# Nanobody edits against cytochrome b-c1 complex subunit 7

The starting design was a nanobody lying across helices and a neighbouring loop of cytochrome b-c1 complex subunit 7 from Pezizales.

Target: MSLAPVKNMLQKVWSTRTGSILREKYKDLAGYRKIGLLGDDLISEEDPVVQQALKRLPPKASYDRVYRMRRAMQCSLSHTLLPPNEQTKPEEDIPYLQPYINELLREKAEREELDALSKRK

Starting nanobody: EVQLVESGGGLVQPGGSLRLSCAASGRSSSLGFFGWFRQAPGQEREFVALIDTNIDLTDYSDSAKGRFTISRDNAKNTVYLQMNSLKPEDTGVYFCAAKRSVSSLTSYWGQGTQVTVSS

Structure prediction before any mutation:
């Protein structure tokens, strides 16, 4: 019996866990938590899908995002960091925008599939 | 690589109005936030107004609420601050600011425009 399927599954799980650990280290090293931002605050707004996702945010999420950006800009102006107790904690760094992006990407893919079927008759 | 240039400052009497403009040039794509900050002599710079350009959500300092309005033109290269009912305590240098969402620490700042409110 080959152990390849089990090894591949374990490698996938390890890679996912290792990837998560590296992403958290990168987020800390990048310094955005020290000025009160979340990782998803850094997602490029250049992409039309991201622009649409921002419009789907609950009102509280939208207000909180504007506040975090205001606070980050004040830190930049003063050349300071937030006090440690105000810095973003790992448990607060929720991927609040990615779910909406994923939802929009699924909707776009479904529309493109339906358009392709329509052209096939 | 983004340049911000403010204009519209000047001398005005109490109760008067001014409209500040901030023109963005260069690589201004992905500038999701624009704002205004001000600095009076001997004071730290303080927040005045901010706008999220994707959803037009605005935030104002307590001193600006009800008197100042931040807005943006359709070309999305110019941001305005309409200042009404000006008071002597509004005197200072007004700085335009912008932030690109992909950079956690980078903000862009203009050189500032002087606003003086005195009789």
């Amino acid at each position: 019996m080959s152990l390849a399927p089990v090894k591949n599954m374990l490698q996938k799980v390890w890679s996912t866990r290792t990837g998560s650990i590296l992403r958290e280290k990168y987020k800390d090293l990048a310094g955005y938590r020290k000025i009160g931002l979340l990782g998803d605050d850094l997602i490029s707004e250049e992409d039309p899908v991201v622009q649409q996702a921002l419009k789907r945010l609950p009102p509280k999420a939208s207000y909180d995002r504007v506040y975090r950006m205001r606070r980050a800009m004040q830190c930049s102006l003063s050349h300071t960091l937030l006090p440690p107790n105000e810095q973003t904690k790992p448990e607060e760094d929720i991927p609040y925008l990615q779910p909406y992006i994923n939802e929009l990407l699924r909707e776009k893919a479904e529309r493109e599939e339906l358009d392709a079927l329509s052209k096939r008759k | 690589e983004v340049q911000l240039v403010e204009s519209g400052g000047g001398l005005v009497q109490p109760g008067g109005s001014l409209r500040l403009s901030c023109a963005a040039s260069g690589r201004s794509s992905s500038l999701g936030f624009f704002g205004w900050f001000r600095q009076a002599p001997g004071q730290e710079r303080e927040f005045v107004a901010l706008i999220d350009t994707n959803i037009d959500l605005t935030d104002y300092s307590d001193s600006a609420k009800g008197r100042f309005t931040i807005s943006r033109d359709n070309a999305k290269n110019t941001v305005y601050l309409q200042m009404n009912s000006l008071k002597p305590e509004d005197t200072g240098v007004y700085f335009c600011a912008a932030k690109r969402s992909v950079s956690s620490l980078t903000s862009y700042w203009g050189q500032g425009t002087q606003v003086t409110v005195s009789s």

Numbering is sequential along each chain, not an antibody scheme. Binder Phe33, Leu50 and Lys99 met target Met69, while binder Asp52 and Asp59 formed salt bridges with target Arg65 and Arg70, respectively. Framework residues covered target Leu77, and CDR3 followed the target loop from Leu42 to Glu45.

All structures and binding outcomes here were computed, not measured. Each step edited the reference, the best nanobody up to that point.

## 1. Ser101Arg/Val102Asn

In CDR3, Ser101 had touched target Glu45 and hydrogen-bonded to the Ile43 backbone; Val102 had touched target Ser44. The variant was predicted to bind more weakly and was dropped. Arg101 formed a backbone hydrogen bond with target Glu45 but no salt bridge, and Asn102 made only glancing contact, so the added polarity apparently earned little.

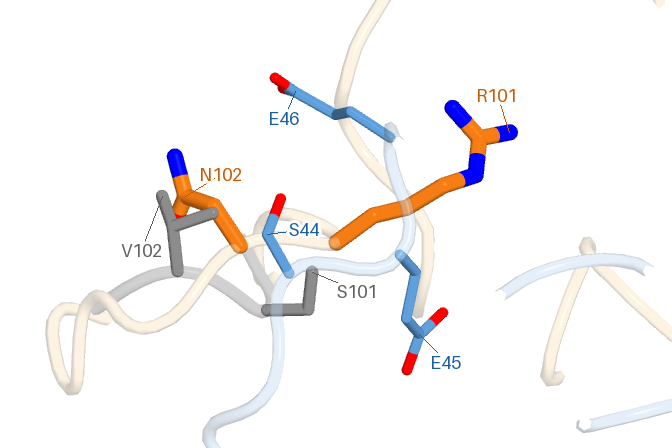
Ser101Arg/Val102Asn near target Ser44, Glu45 and Glu46, with the old binder overlaid on the new pose (old side chains gray, new orange, target blue). In every panel, a dashed line is a polar contact in that particular model; a bond that most other predictions lack is treated as absent in the text.

## 2. Phe33Trp/Ile55Val

Phe33 (CDR1) had rested against target Arg65, Val66 and Met69, and Ile55 (CDR2) against target Lys55. These edits were expected to enhance affinity, and the variant became the reference. Both positions kept their partners, and Trp33 also hydrogen-bonded to target Glu45. The indole NH, which phenylalanine lacks, may have helped, although neither edit was tested alone.

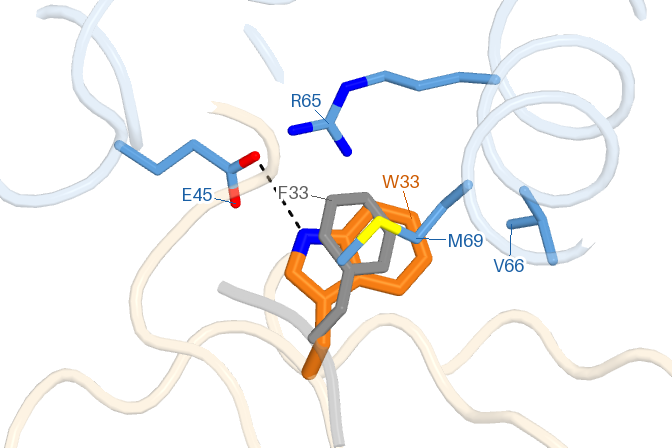
Phe33Trp with target Glu45, Arg65, Val66 and Met69.

## 3. Asn54Tyr/Val102Phe

Asn54 (CDR2) had hydrogen-bonded to target Glu45 and touched Leu54; Val102 by now contacted target Leu37, Asp41 and Met69. Much weaker binding was predicted, and the reference stood. The pose shifted, and Trp33 lost target Glu45, Arg65 and Val66. One or both new rings probably displaced it.

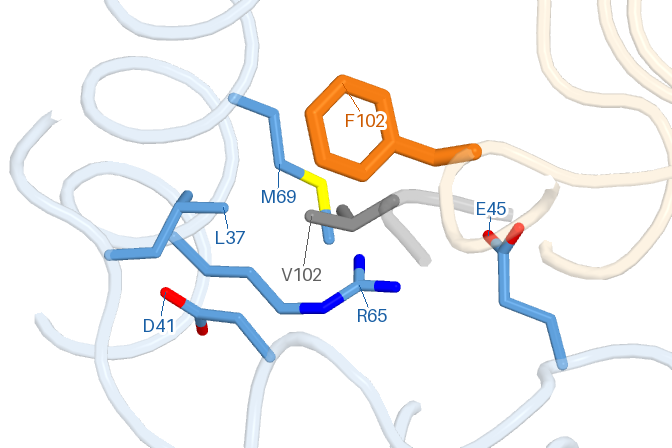
Val102Phe with target Leu37, Asp41, Glu45 and Met69.

## 4. Leu57Ile/Asp59Glu

In CDR2, Leu57 had touched target Ser62, Tyr63 and Val66, while Asp59 paired with target Arg70. Predicted affinity was essentially unchanged, so the reference stayed. Ile57 kept the same neighbours and Glu59 kept the salt bridge, suggesting that both sites tolerated conservative changes.

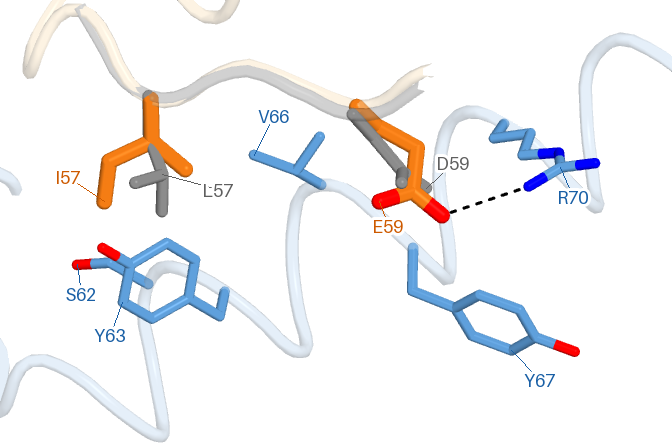
Leu57Ile/Asp59Glu with target Ser62, Tyr63, Val66 and Arg70.

## 5. Leu50Pro/Ser103Ile

Leu50 (CDR2) had lain against target Met69 and Arg70, and Ser103 (CDR3) against target Leu42. The pair was expected to reduce affinity sharply and was discarded. No reliable pose emerged. Proline lacks a backbone NH and may have disrupted the strand at position 50, but Ile103 could also have contributed.

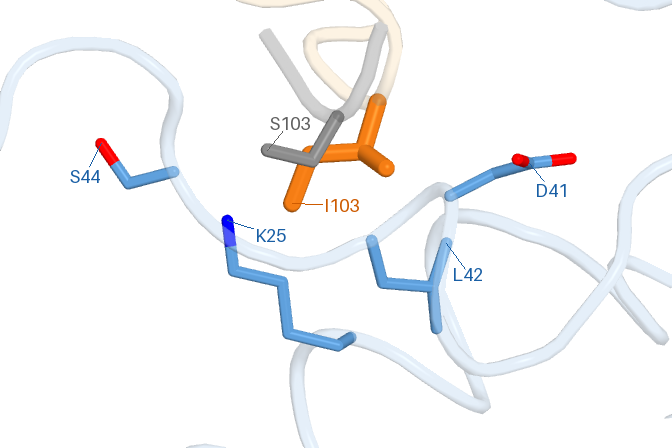
Ser103Ile with target Asp41, Leu42 and Ser44.

## 6. Ser30His/Val55Tyr

Ser30 (CDR1) had grazed target Glu46, and Val55 had touched target Lys55. This variant, predicted to bind far more weakly, was set aside. His30 reached target Glu46 and Tyr55 added target Leu54, but binder Asn54 lost its hydrogen bond and Trp33 lost target Val66. The extra bulk may have unsettled established contacts.

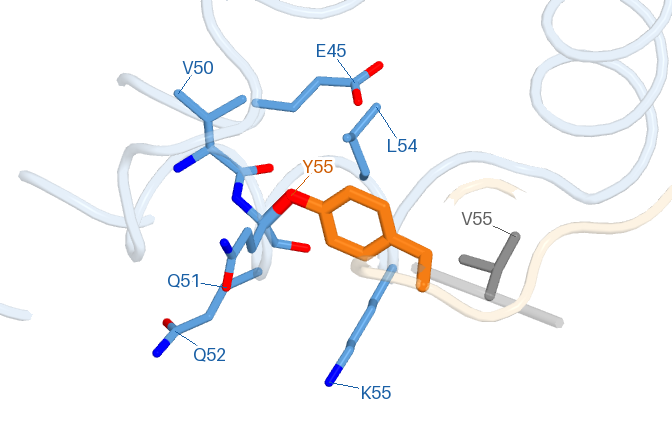
Val55Tyr with target Gln51, Leu54 and Lys55.

## 7. Asp52Arg/Ser101Asp

Asp52 (CDR2) had bridged to target Arg65 while lying near the like-charged Glu45, which Ser101 touched. A large reduction in affinity was expected, and neither edit was kept. Asp101 hydrogen-bonded to the target loop, but Arg52 placed a positive charge beside target Arg65, probably turning attraction into repulsion.

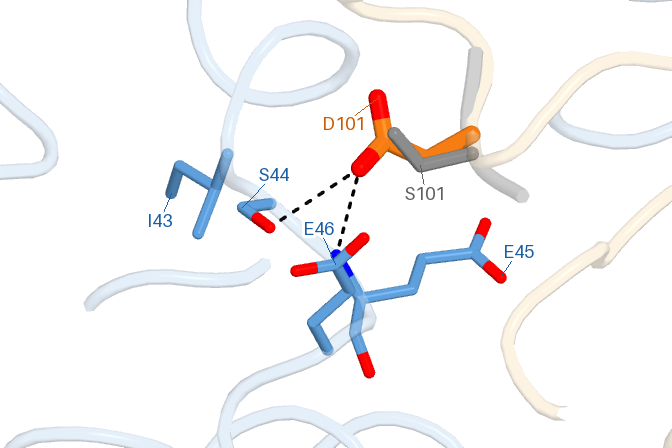
Ser101Asp with target Ser44, Glu45 and Glu46.

## 8. Leu50Met/Ser101Gly

Leu50 had contacted target Met69 and Arg70, and Ser101 target Glu45. The result was predicted to bind more weakly and was not retained. Met50 traded target Met69 for Val66, Gly101 scarcely reached the target, and Trp33 lost its hydrogen bond. The flexible methionine may have disturbed packing around that tryptophan.

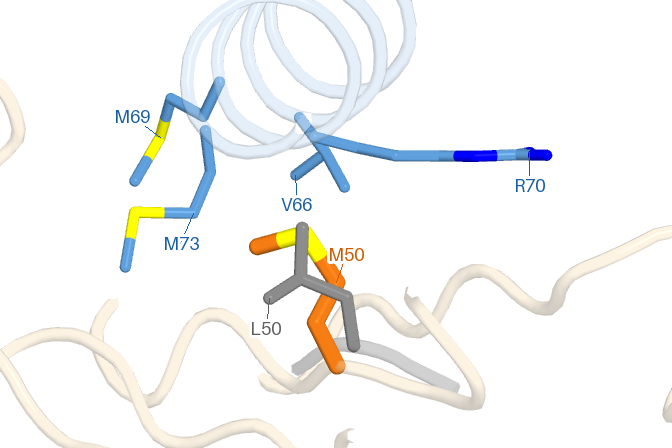
Leu50Met with target Val66, Met69, Arg70 and Met73.

## 9. Leu57Phe/Val102Gly

Leu57 had met target Ser62, Tyr63 and Val66; Val102 had met target Leu37, Asp41 and Met69, with a backbone hydrogen bond to Glu45. The variant was predicted to bind more tightly and became the reference. In a shifted pose, Phe57 lay against target Leu54 and Lys55, binder Asn54 reached target Gln51, and Gly102 only brushed the target loop. Glycine may have let the binder settle where the ring found nonpolar surface, but the two effects were not separated.

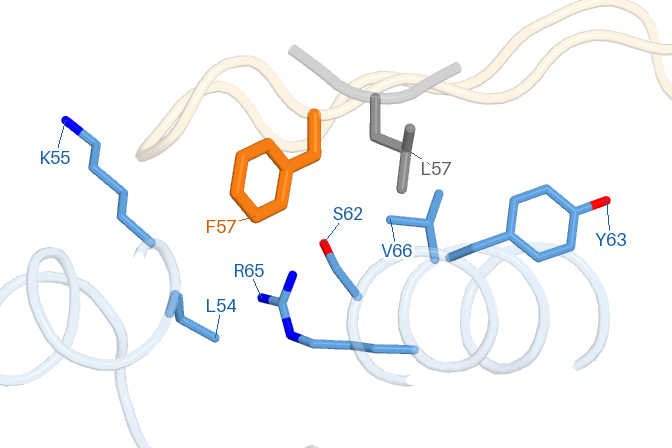
Leu57Phe with target Leu54, Lys55, Ser62, Tyr63 and Val66.

## 10. Ser101Tyr/Gly102Phe

Ser101 had hydrogen-bonded to the backbone of target Glu45, and Gly102 had skimmed target Leu42, Ile43 and Ser44. The edits were expected to reduce affinity greatly and were dropped. The binder could not be placed with confidence, perhaps because two adjacent rings crowded the target loop.

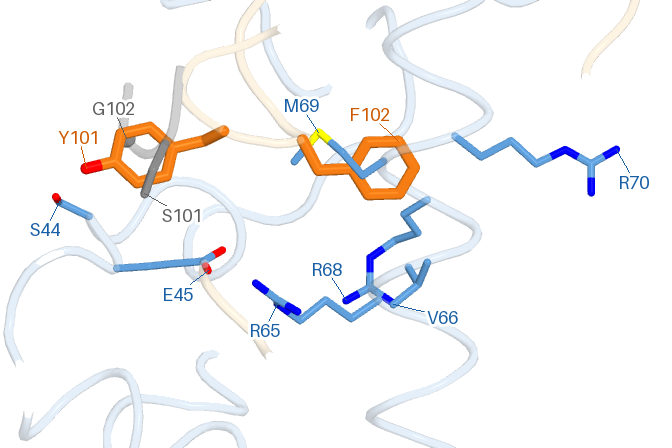
Ser101Tyr/Gly102Phe overlaid on the earlier pose, with target Ser44, Glu45, Arg65 and Met69.

## 11. Asp52Glu/Ser107Leu

Asp52 had paired with target Arg65, and Ser107 (CDR3) had touched target Leu77. Predicted binding was much weaker, leaving the reference in place. Glu52 kept the salt bridge and Leu107 met target Met73, but Phe57 left target Leu54 and Lys55. Either longer side chain may have nudged the binder out of position.

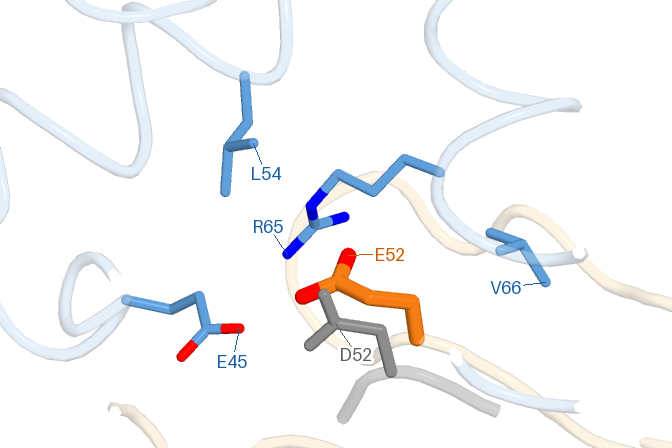
Asp52Glu with target Glu45 and Arg65.

## 12. Ser101Asp/Tyr108Trp

Ser101 had bonded to the target Glu45 backbone, while Tyr108 (CDR3) had only grazed target Leu77. Expected to reduce affinity, this pair was not adopted. Asp101 kept the hydrogen bond, Trp108 found no consistent partner, and binder Leu105 lost target Leu42. An acid beside target Glu45 may have been unfavorable.

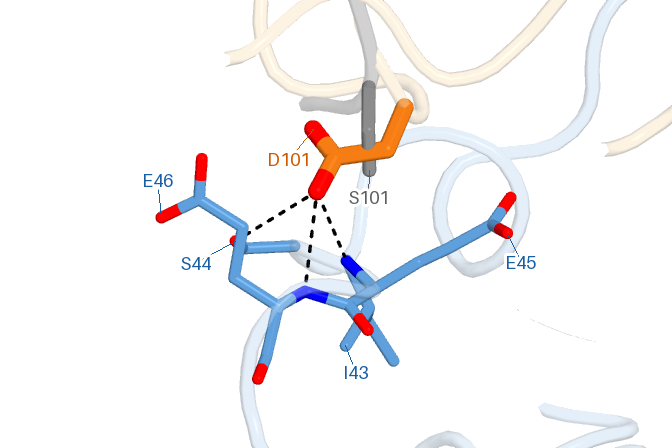
Ser101Asp with target Ile43, Ser44, Glu45 and Glu46.

## 13. Ser30Pro/Ser101Ile

Ser30 had made marginal contact with target Glu46, and Ser101 had hydrogen-bonded to the target Glu45 backbone. The variant was predicted to bind far more weakly and was discarded. Its placement was uncertain, so no contacts explained the result. Proline may have distorted CDR1, or isoleucine may have suited the polar loop poorly.

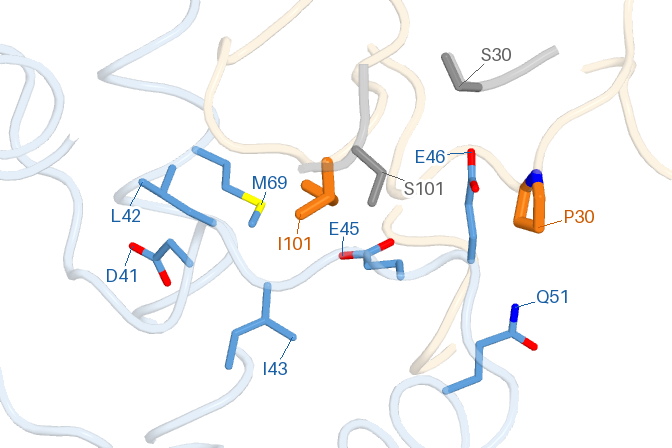
Ser30Pro/Ser101Ile with target Ile43, Glu45 and Glu46.

## 14. Ser30Arg/Asp52Gly

Ser30 had sat at the fringe near target Glu46, and Asp52 had bridged to target Arg65. A steep fall in affinity was predicted, and the reference held. Arg30 formed a salt bridge with target Glu46, but Gly52 lost its partner and Phe57 left target Leu54 and Lys55. The peripheral ion pair apparently could not replace the central one.

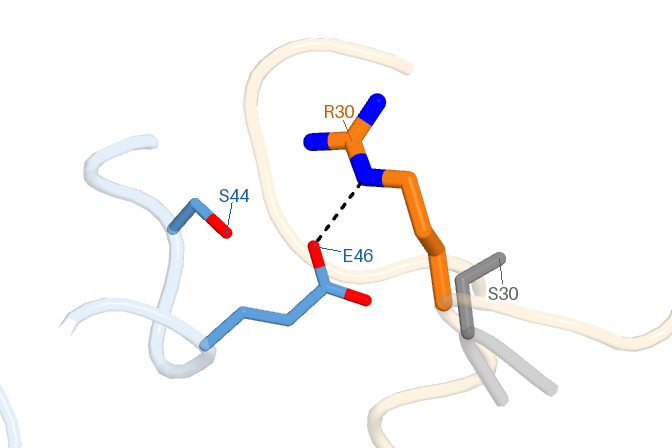
Ser30Arg with target Ser44 and Glu46.

## 15. Phe57Tyr/Gly102Ala

Phe57 had covered target Leu54 and Lys55, while Gly102 lightly touched the target loop. These edits were expected to reduce affinity markedly and were not kept. The pose shifted, taking Tyr57 to target Tyr63 and Val66 and Ala102 to target Met69. This resembled the arrangement before step 9, suggesting that an added hydroxyl or methyl could undo the fit.

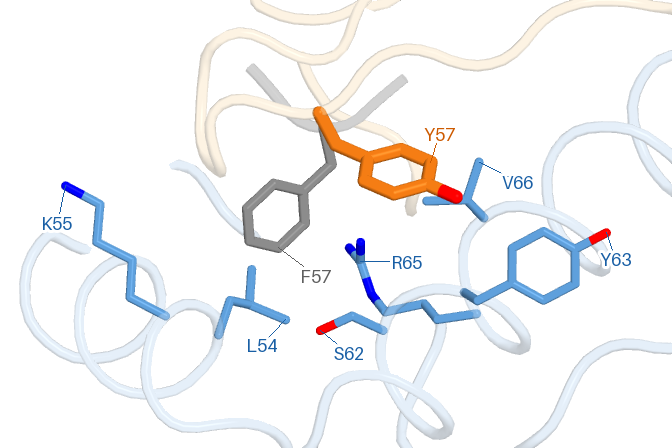
Phe57Tyr with target Leu54, Lys55, Tyr63 and Val66.

## 16. Phe57Gly/Gly102Ser

Phe57 had leaned on target Leu54 and Lys55, and Gly102 had lain near target Leu42, Ile43 and Ser44. The outcome was much weaker predicted binding, and the reference stayed. Gly57 merely skimmed target Val66, and Ser102 target Leu42. Removing the ring probably sacrificed nonpolar contact that serine did not replace.

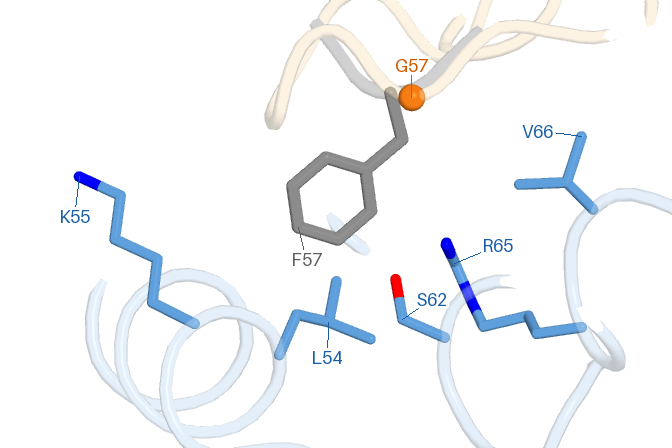
Phe57Gly with target Leu54, Lys55 and Val66.

## 17. Trp33His/Ala98Leu

Trp33 had spanned target Arg65, Val66 and Met69, while Ala98 (CDR3) hardly reached target Met73. The variant was predicted to bind much more weakly and was dropped. His33 lost target Arg65, and Leu98 gained no firm contact. The smaller, more polar ring probably covered the helix less well, despite new CDR1 contacts with target Glu46.

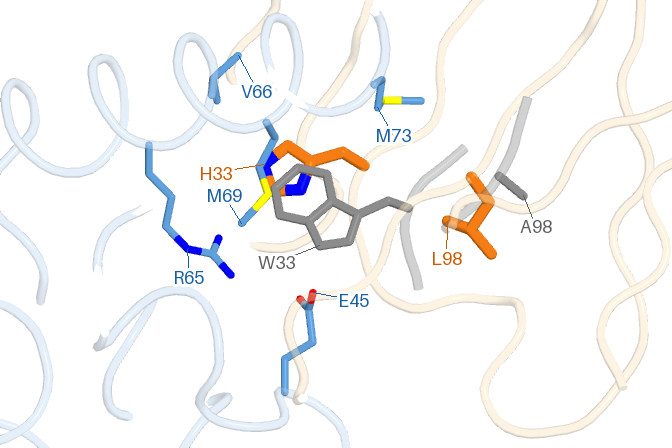
Trp33His/Ala98Leu with target Arg65, Val66, Met69 and Met73.

## Final design and target preferences

The best design came from step 9 and carried Phe33Trp/Ile55Val/Leu57Phe/Val102Gly. It was predicted to bind far more tightly than the start, with a confidently modelled interface.

Final nanobody: EVQLVESGGGLVQPGGSLRLSCAASGRSSSLGWFGWFRQAPGQEREFVALIDTNVDFTDYSDSAKGRFTISRDNAKNTVYLQMNSLKPEDTGVYFCAAKRSGSSLTSYWGQGTQVTVSS

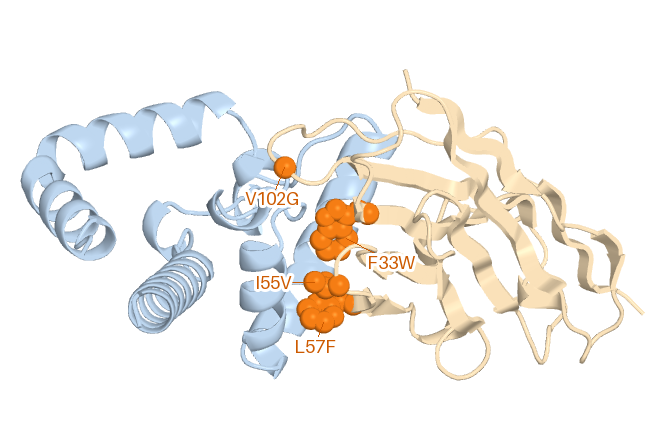
The final complex, with the target pale blue, the binder pale orange and side chains differing from the start as orange spheres.

The predictions favored a large aromatic at binder position 33 over target Arg65, Val66 and Met69, with leucine at 50 alongside. Trp33 no longer hydrogen-bonded to target Glu45 in the final pose, so its coverage probably mattered more. Target Arg65 and Arg70 suited acidic partners: aspartate at binder position 52 and either acid at 59. Target Leu54 and Lys55 suited binder Val55 and Phe57, while binder Phe37 and Trp109 covered target Leu77 throughout the move from starting to final design as contacts present in both.

Beside the target's acidic loop, the predictions favored small binder residues, Ser101 and Gly102. They disfavored variants with added bulk there or at positions 54 and 55, with proline at 30 or 50, or with new edge contacts gained at the expense of central ones. Because edits came in pairs, these single-position preferences remain inferences.